# Minibinder interface review: C1q domain-containing protein

The target is a C1q domain-containing protein from Dreissena polymorpha.

Target sequence: MPPPKPLKRQIPERIAFCAGQSAHHVDNLDVHQTILFDEVFSNVGNAYNPNSGVFRVSVSGYYVMSLVYNAGVKTGGITDRYLEVVSNGVKLGDVIVDSSSSPLASATKVWVFHLQRGTDVWVRTTTFGISPNDVHGHSHTMLTGWLLYDD

Starting binder sequence: MSEEEKEKEYKRLLREAKRLQREMSELMTGMNQVNPTEEALKADRKILREMKKYLREMKAGGFDKLYNQYKIIVDGVVPESKEILEKYKKQKKQ

Modelled complex:
């Protein structure tokens, strides 16, 4: 049985970012509204644009991405709130908060996405869940991403 | 329908609506990350039919606030389902 092939030897592209929101609370969000992570904690490779909320993929590869979503209490009827990570407007994943009781609720997902060079990735509100959505800011709602392996 | 029967029906509809939303969102996420399969498309259509069924039951039961909330959600899901179907058709032709 032949040995496994060695890992590809290259100087890896350095891409890593983590961003939250400077506002304490963002409310009255509409469907498909972009979540602006304007408070940058790290932005190695400058692939994340805090003015647009967009992460531009500069090298094809596998990316670890994480979204922490924190939202306040809603009552009456459907109270689920969804945020989705999209690639050029196509849903890659979501995080759901249902906080029909006090206090604030938080949910987190971590993904490994294969992304192509030139792809834009961002977070937005969804067609799922109630509208308006709300987001609690600072480090309570955060987007994080980094290149794990290039192609 | 008695007040007790209305409350039980409301709770049932709410529970089913939330469940179907989450199932549909998870199914669509899977289909966007990998090429859709025929089985996944069948599941999408089944879930959408069930969502529309409960939407009609909400209206028939007079649960106007819940109906209005859910109608917005269902109306948003329909075009997303169509986009996934179109993706599958293009892949199948190639």
């Amino acid at each position: 049985m032949p040995p496994p092939k060695p890992l590809k030897r290259q100087i890896p592209e350095r891409i890593a970012f983590c961003a939250g929101q400077s506002a304490h609370h963002v409310d009255n969000l509409d469907v498909h509204q972009t979540i602006l992570f304007d408070e940058v904690f790290s932005n190695v490779g400058n692939a994340y644009n805090p003015n647009s909320g967009v992460f531009r993929v500069s090298v094809s590869g596998y990316y670890v991405m994480s979204l922490v979503y924190n939202a306040g209490v809603k009552t009456g009827g459907i109270t689920d709130r969804y945020l989705e990570v999209v690639s050029n407007g196509v849903k890659l994943g979501d995080v759901i908060v249902d906080s029909s009781s006090s206090p604030l609720a938080s949910a987190t997902k971590v993904w490994v996405f294969h992304l192509q060079r030139g792809t834009d990735v961002w977070v937005r509100t969804t067609t799922f869940g109630i509208s308006p959505n709300d987001v609690h800011g600072h480090s309570h709602t955060m987007l994080t991403g980094w290149l794990l392996y290039d192609d | 329908m008695s007040e007790e029967e209305k409350e039980k029906e409301y709770k049932r509809l709410l529970r089913e609506a939330k469940r179907l939303q989450r199932e549909m969102s998870e199914l669509m996420t899977g289909m966007n990350q990998v090429n859709p399969t025929e089985e996944a498309l069948k599941a999408d259509r089944k879930i959408l039919r069930e969502m529309k069924k409960y939407l009609r039951e909400m209206k028939a039961g007079g649960f106007d606030k819940l109906y209005n909330q859910y109608k917005i959600i269902v109306d948003g899901v329909v075009p997303e389902s169509k986009e996934i179907l179109e993706k599958y058709k293009k892949q199948k032709k190639q």

All structures and binding effects here are computed, not measured.

## The target's Gly77–Ile78 loop and Phe128

Should Leu14Gly + Met28Ile + Gly76Asp be adopted, the target is predicted to be held more weakly than by the starting design, which remains the reference. In binder helix 1, Leu14 covers target Gly77 and Ile78, whereas glycine only grazes Gly77. Loop residue 28 loses target Phe128. Asp76, in helix 3, gains a hydrogen bond to target Thr127, apparently too little to offset the lost nonpolar contact.

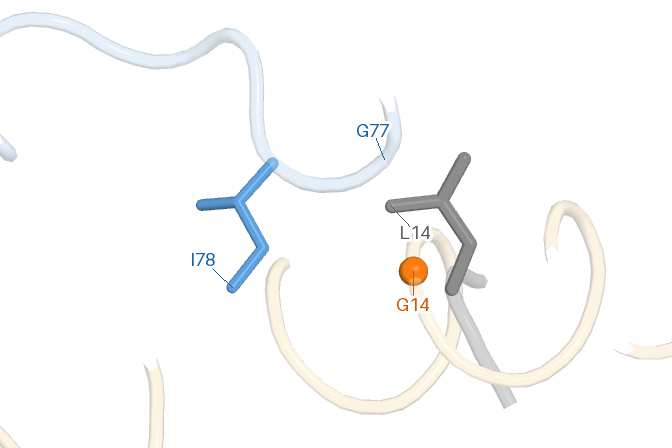
Leu14Gly beside target Gly77 and Ile78, with the old side chain gray, the new one orange and target residues blue. These views use one predicted model apiece and draw its polar contacts as dashes; the text counts only contacts that most of the models share.

What Gln21Glu + Tyr70Asn + Glu80Gln produces is far weaker predicted binding, with no reliable placement on the target. In the reference, binder Gln21 lies near target Asp80, Tyr70 rests against target Ile78, and Glu80 hydrogen-bonds to target Thr127. Charge repulsion and the loss of an aromatic ring are plausible causes, but cannot be separated.

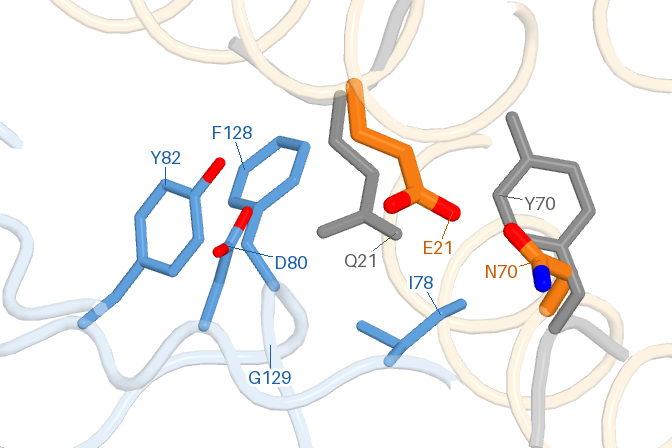
Gln21Glu + Tyr70Asn laid onto the reference pose, near target Ile78, Asp80, Tyr82 and Phe128.

Ser25Tyr + Thr29Asp + Val77Leu appears detrimental to modelled binding. The binder shifts, and none of the new residues keeps a stable contact. Ser25 loses its hydrogen bonds to target Lys91 and Asp94, and both it and binder Val77 give up target Phe128. Tyrosine may be too bulky for the serine's niche.

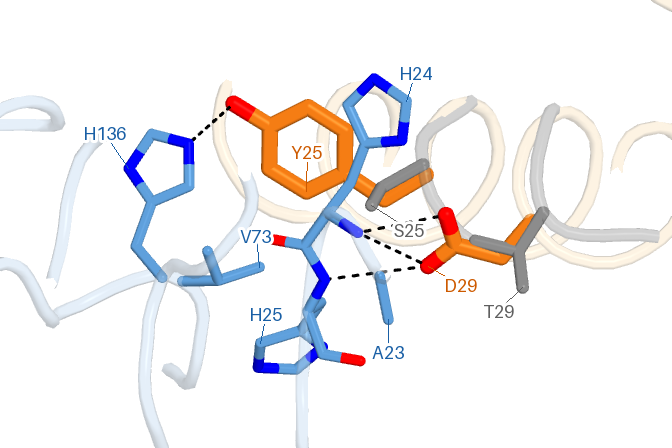
Ser25Tyr + Thr29Asp with the old binder laid onto the new pose, near target Ala23, His24, His25, Val73 and His136.

With Gln21Glu + Ile73Leu + Glu80Asp, the predicted hold is weaker. Glu21 reaches target Tyr82, Phe128 and Gly129, but brings a negative charge close to target Asp80. Binder residue 73 keeps Phe128 and loses Gly129, while the shorter acid at binder position 80 no longer hydrogen-bonds to target Thr127.

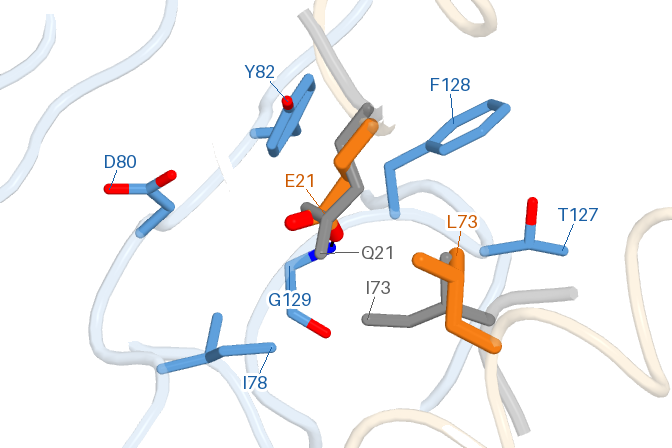
Gln21Glu + Ile73Leu near target Ile78, Asp80, Tyr82, Phe128 and Gly129.

What Ala17Phe + Val77Leu + Glu80Asp yields is much weaker computed binding and no trustworthy pose. In the reference, binder Ala17 just brushes target Ile78, Val77 meets target Phe128, and Glu80 bonds to target Thr127. Crowding by the two larger side chains is possible, though there are no new contacts to confirm it.

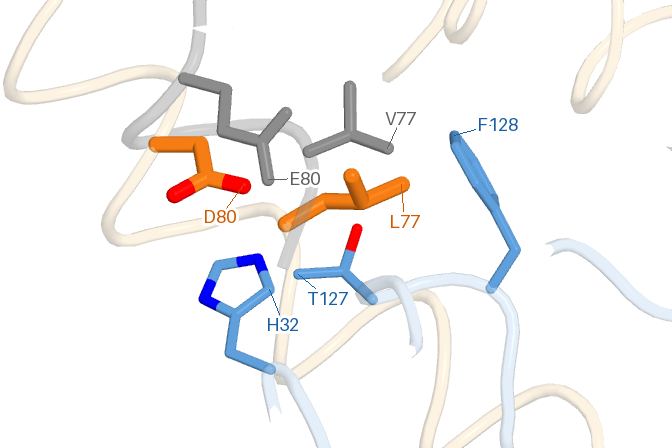
Val77Leu + Glu80Asp near target His32, Thr127 and Phe128.

Val77Ile + Lys89Glu appears beneficial to predicted binding, and this mutant becomes the reference. Isoleucine keeps valine's branched shape and its contact with target Phe128. Binder Ile73 now also meets target Ile78, and binder Val34 meets target Val90. Residue 89, in helix 3, has no lasting contact in either form, so the gain cannot be assigned to one replacement.

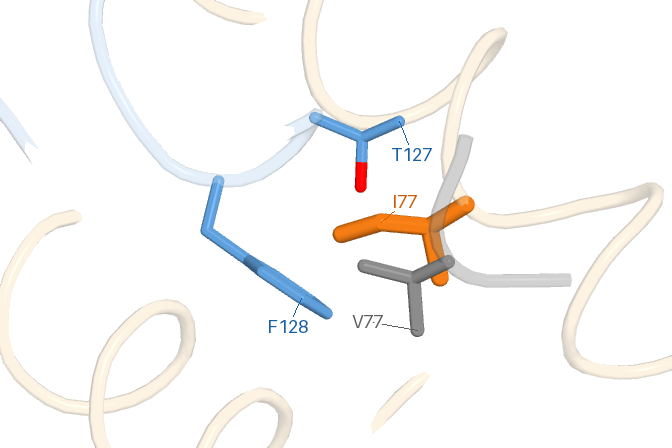
Val77Ile beside target Thr127 and Phe128.

## The target's charged residues and their neighbors

Should Lys18Gln + Ile73Val + Glu80Asp be adopted, the expected hold is far weaker. Binder Lys18 forms salt bridges with target Asp80 and Asp98. Neutral glutamine loses both, instead touching target Ile78 and bonding to the Thr79 backbone. The smaller Val73 loses close contact with target Ile78, Phe128 and Gly129. The binder's Asp80 retains the hydrogen bond to target Thr127, which points suspicion toward the other two replacements.

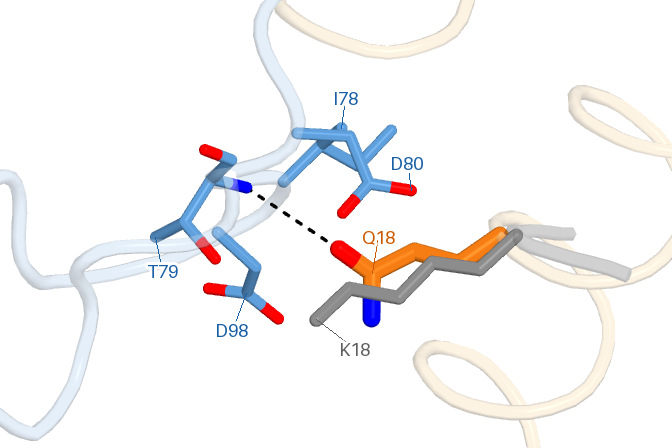
Lys18Gln near target Ile78, Thr79, Asp80 and Asp98.

What Asn32Asp + Gln69Glu produces is essentially unaltered predicted binding, and the reference stands. Binder loop residue 32 has no persistent partner either way. Glu69, in helix 3, keeps the hydrogen bond to the target Ile78 backbone and trades packing against Gly77 and Ile78 for Ile130 and a salt bridge to target Lys74. Losses at binder Gln21, Gln33 and Tyr70 may cancel any benefit.

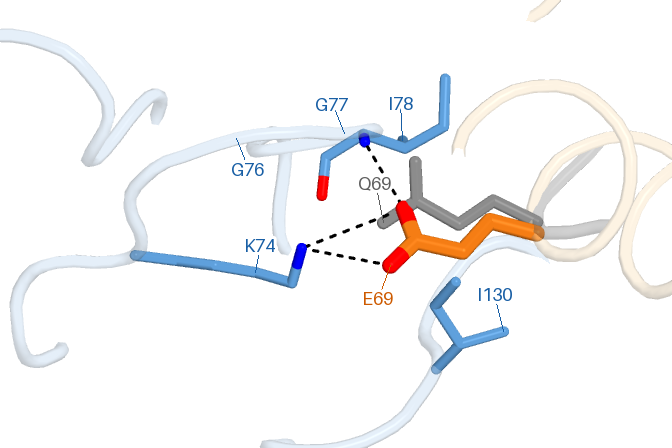
Gln69Glu near target Lys74, Gly76, Gly77, Ile78 and Ile130.

Lys18Ile + Gln33Ile + Ile73Met appears detrimental to computed binding. Again binder position 18 forfeits both salt bridges. In the binder's loop, Ile33 loses glutamine's contact with target Val90 and cannot supply its side-chain hydrogen bond to the target Lys91 backbone. Met73 holds only target Phe128, where isoleucine also spans Ile78 and Gly129.

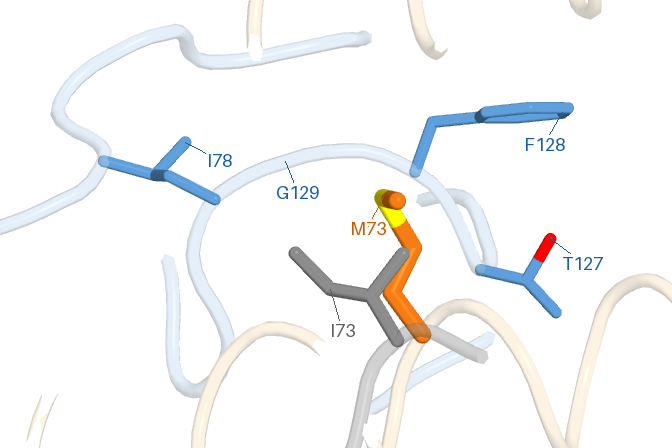
Ile73Met near target Ile78, Thr127, Phe128 and Gly129.

## The surface around target Ile78, Tyr82 and Thr127

If Gln21Ile + Gln69Glu + Tyr70Phe is adopted, the target is predicted to be held more tightly, so this mutant takes over as the reference. Ile21 exchanges a hydrogen bond to the target Phe128 backbone for nonpolar contact across Ile78, Tyr82 and Phe128. Glu69 bonds to the target Ile78 backbone and touches Ile130, this time without the salt bridge. Phe70 stays against target Ile78, suggesting that tyrosine's hydroxyl is dispensable. No single replacement can be credited.

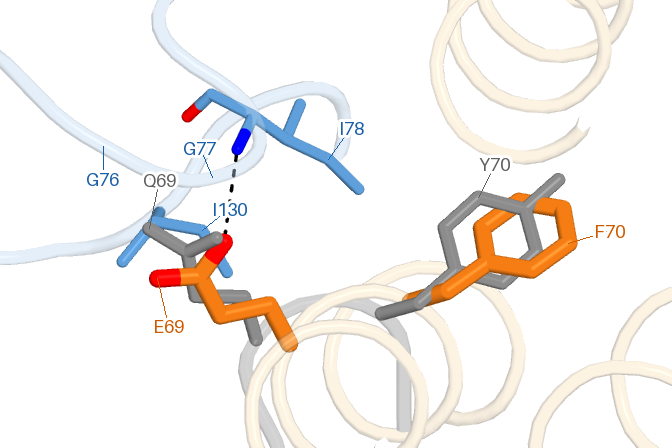
Gln69Glu + Tyr70Phe near target Gly76, Gly77, Ile78 and Ile130.

What Arg22Pro + Phe70Asp produces is far weaker modelled binding, without a dependable pose. In the reference, binder Arg22 pairs with target Asp80, lies against Ile96 and hydrogen-bonds through its backbone to Tyr82. Proline removes the charge and probably distorts helix 1. Aspartate at 70 would put a charge where a ring covers target Ile78.

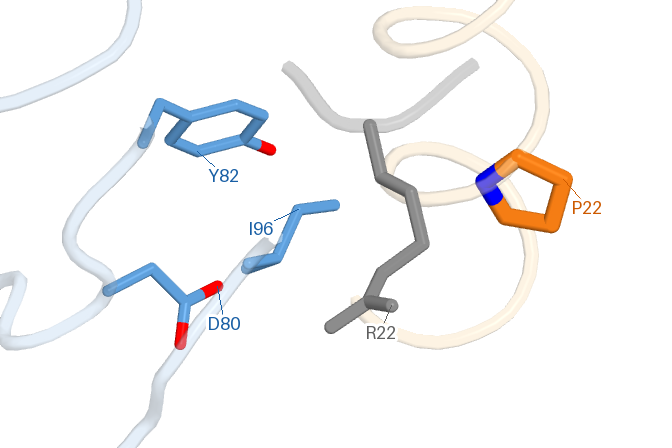
Arg22Pro laid onto the reference pose, near target Asp80, Tyr82 and Ile96.

Ile21Gln + Gly76Arg + Ile77Val appears beneficial to predicted binding and is carried forward as the reference. Positions 21 and 77 revert to their starting residues and lose contact: Gln21 keeps only target Phe128, which Val77 merely skims. Arg76, where glycine hardly reaches the target, lies against target Val31 and Thr127 and hydrogen-bonds to the backbones of Thr127 and Gly129. Its reach and hydrogen-bond donors make it the likeliest contributor, though it is not tested alone.

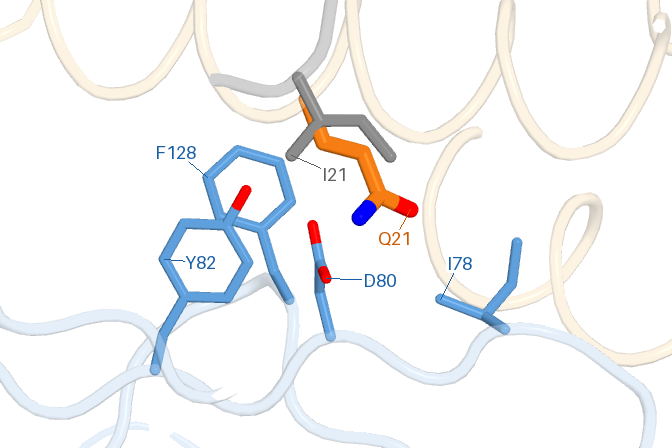
Ile21Gln near target Ile78, Asp80, Tyr82 and Phe128.

Should Gln21Ile + Arg45Glu be adopted, the computed hold is weaker. Ile21 regains target Ile78 and Tyr82, while residue 45, in helix 2, stays out of steady contact. Binder Lys18, Arg22 and Thr29 each lose an interaction. Since Ile21 also belongs to an earlier improvement, its value may depend on context, or the distant charge reversal may be responsible; the contacts do not settle this.

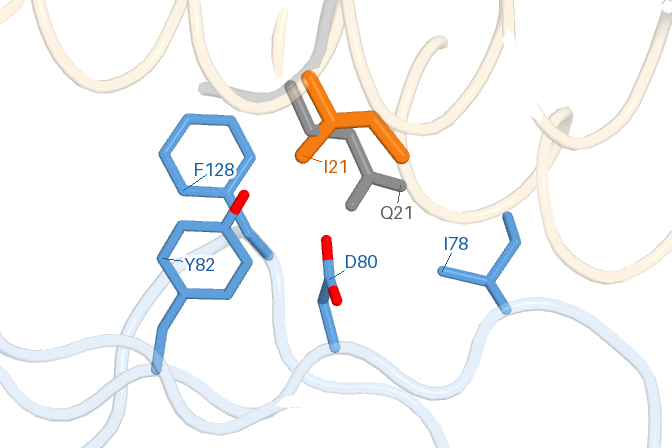
Gln21Ile near target Ile78, Asp80, Tyr82 and Phe128.

## The target loop from Lys74 to Ile78

What Leu14Val + Met51Ile + Glu69Ala brings is much weaker predicted binding. In the current reference, binder Glu69 forms a salt bridge with target Lys74, bonds to the Ile78 backbone and touches Ile130; alanine loses all three. Val14 meets target Gly77 instead of Ile78, and helix 2 residue 51 loses a marginal contact with target Phe128. Binder Lys18 also loses its salt bridge to target Asp80.

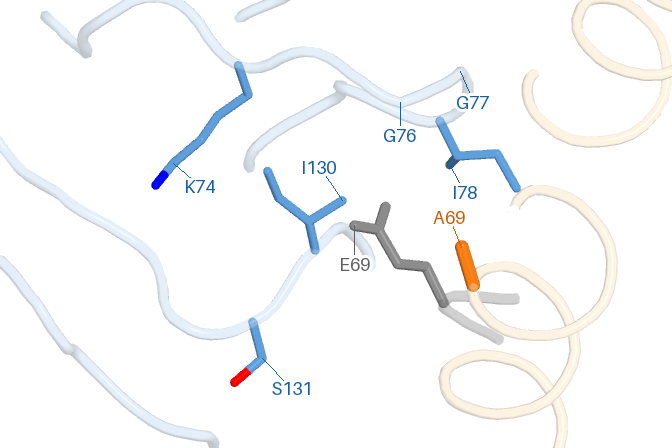
Glu69Ala near target Lys74, Gly77, Ile78 and Ile130.

Leu14Ile + Leu66Val appears strongly detrimental to modelled binding. Ile14, like valine, moves from target Ile78 to Gly77. Val66, in helix 3, keeps target Ile78 but loses Gly77. The salt bridge from binder Lys18 to target Asp80 again disappears, as does the backbone pairing of binder Gly30 with target Lys91. These conservative replacements suggest that the loop needs leucine's shape as well as its hydrophobicity.

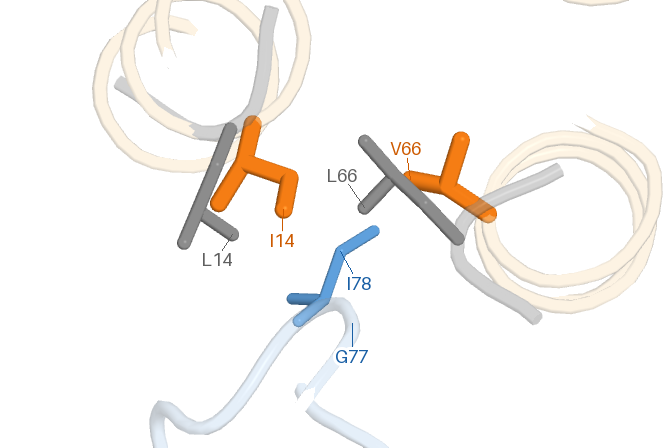
Leu66Val + Leu14Ile beside target Gly77 and Ile78.

## The whole interface

The best design is the reference established by Ile21Gln + Gly76Arg + Ile77Val. It differs from the start by Gln69Glu + Tyr70Phe + Gly76Arg + Lys89Glu, and is predicted to bind far better, with a confidently modelled interface.

Final binder sequence: MSEEEKEKEYKRLLREAKRLQREMSELMTGMNQVNPTEEALKADRKILREMKKYLREMKAGGFDKLYNEFKIIVDRVVPESKEILEKYEKQKKQ

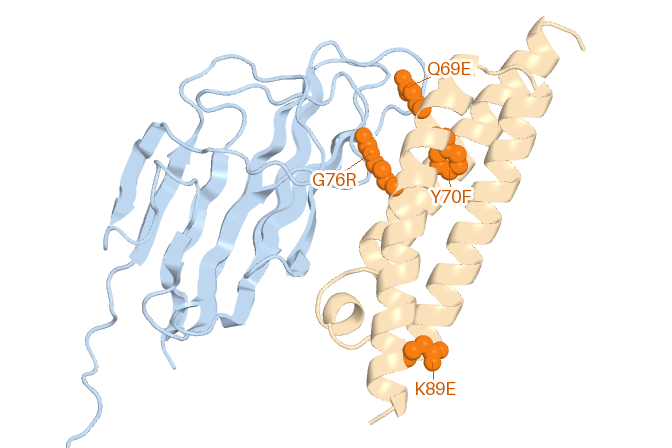
The final complex, with the target pale blue, the binder pale orange and side chains that differ from the start as orange spheres.

The predictions favor nonpolar cover for target Ile78 and Phe128: leucine at binder positions 14 and 66, an aromatic ring at 70 and isoleucine at 73. Around that core, they favor binder Lys18 and Arg22 facing target Asp80, with Lys18 also reaching Asp98, and a small hydrogen-bonding Ser25 beside target Lys91 and Asp94. On helix 3, glutamate at 69 suits target Lys74 and the Ile78 backbone, while Arg76 and Glu80 engage target Thr127. Binder position 21 accommodates glutamine or isoleucine, and 77 valine or isoleucine.

Because every mutant combines replacements, the cautions are inferences. The predictions argue against an acid at binder position 21, losing the positive charge at 18, proline at 22, bulky rings at 17 or 25, small polar residues at 70, leucine at 77, and shortening or reshaping the side chains at 14, 66, 69, 73 and 80.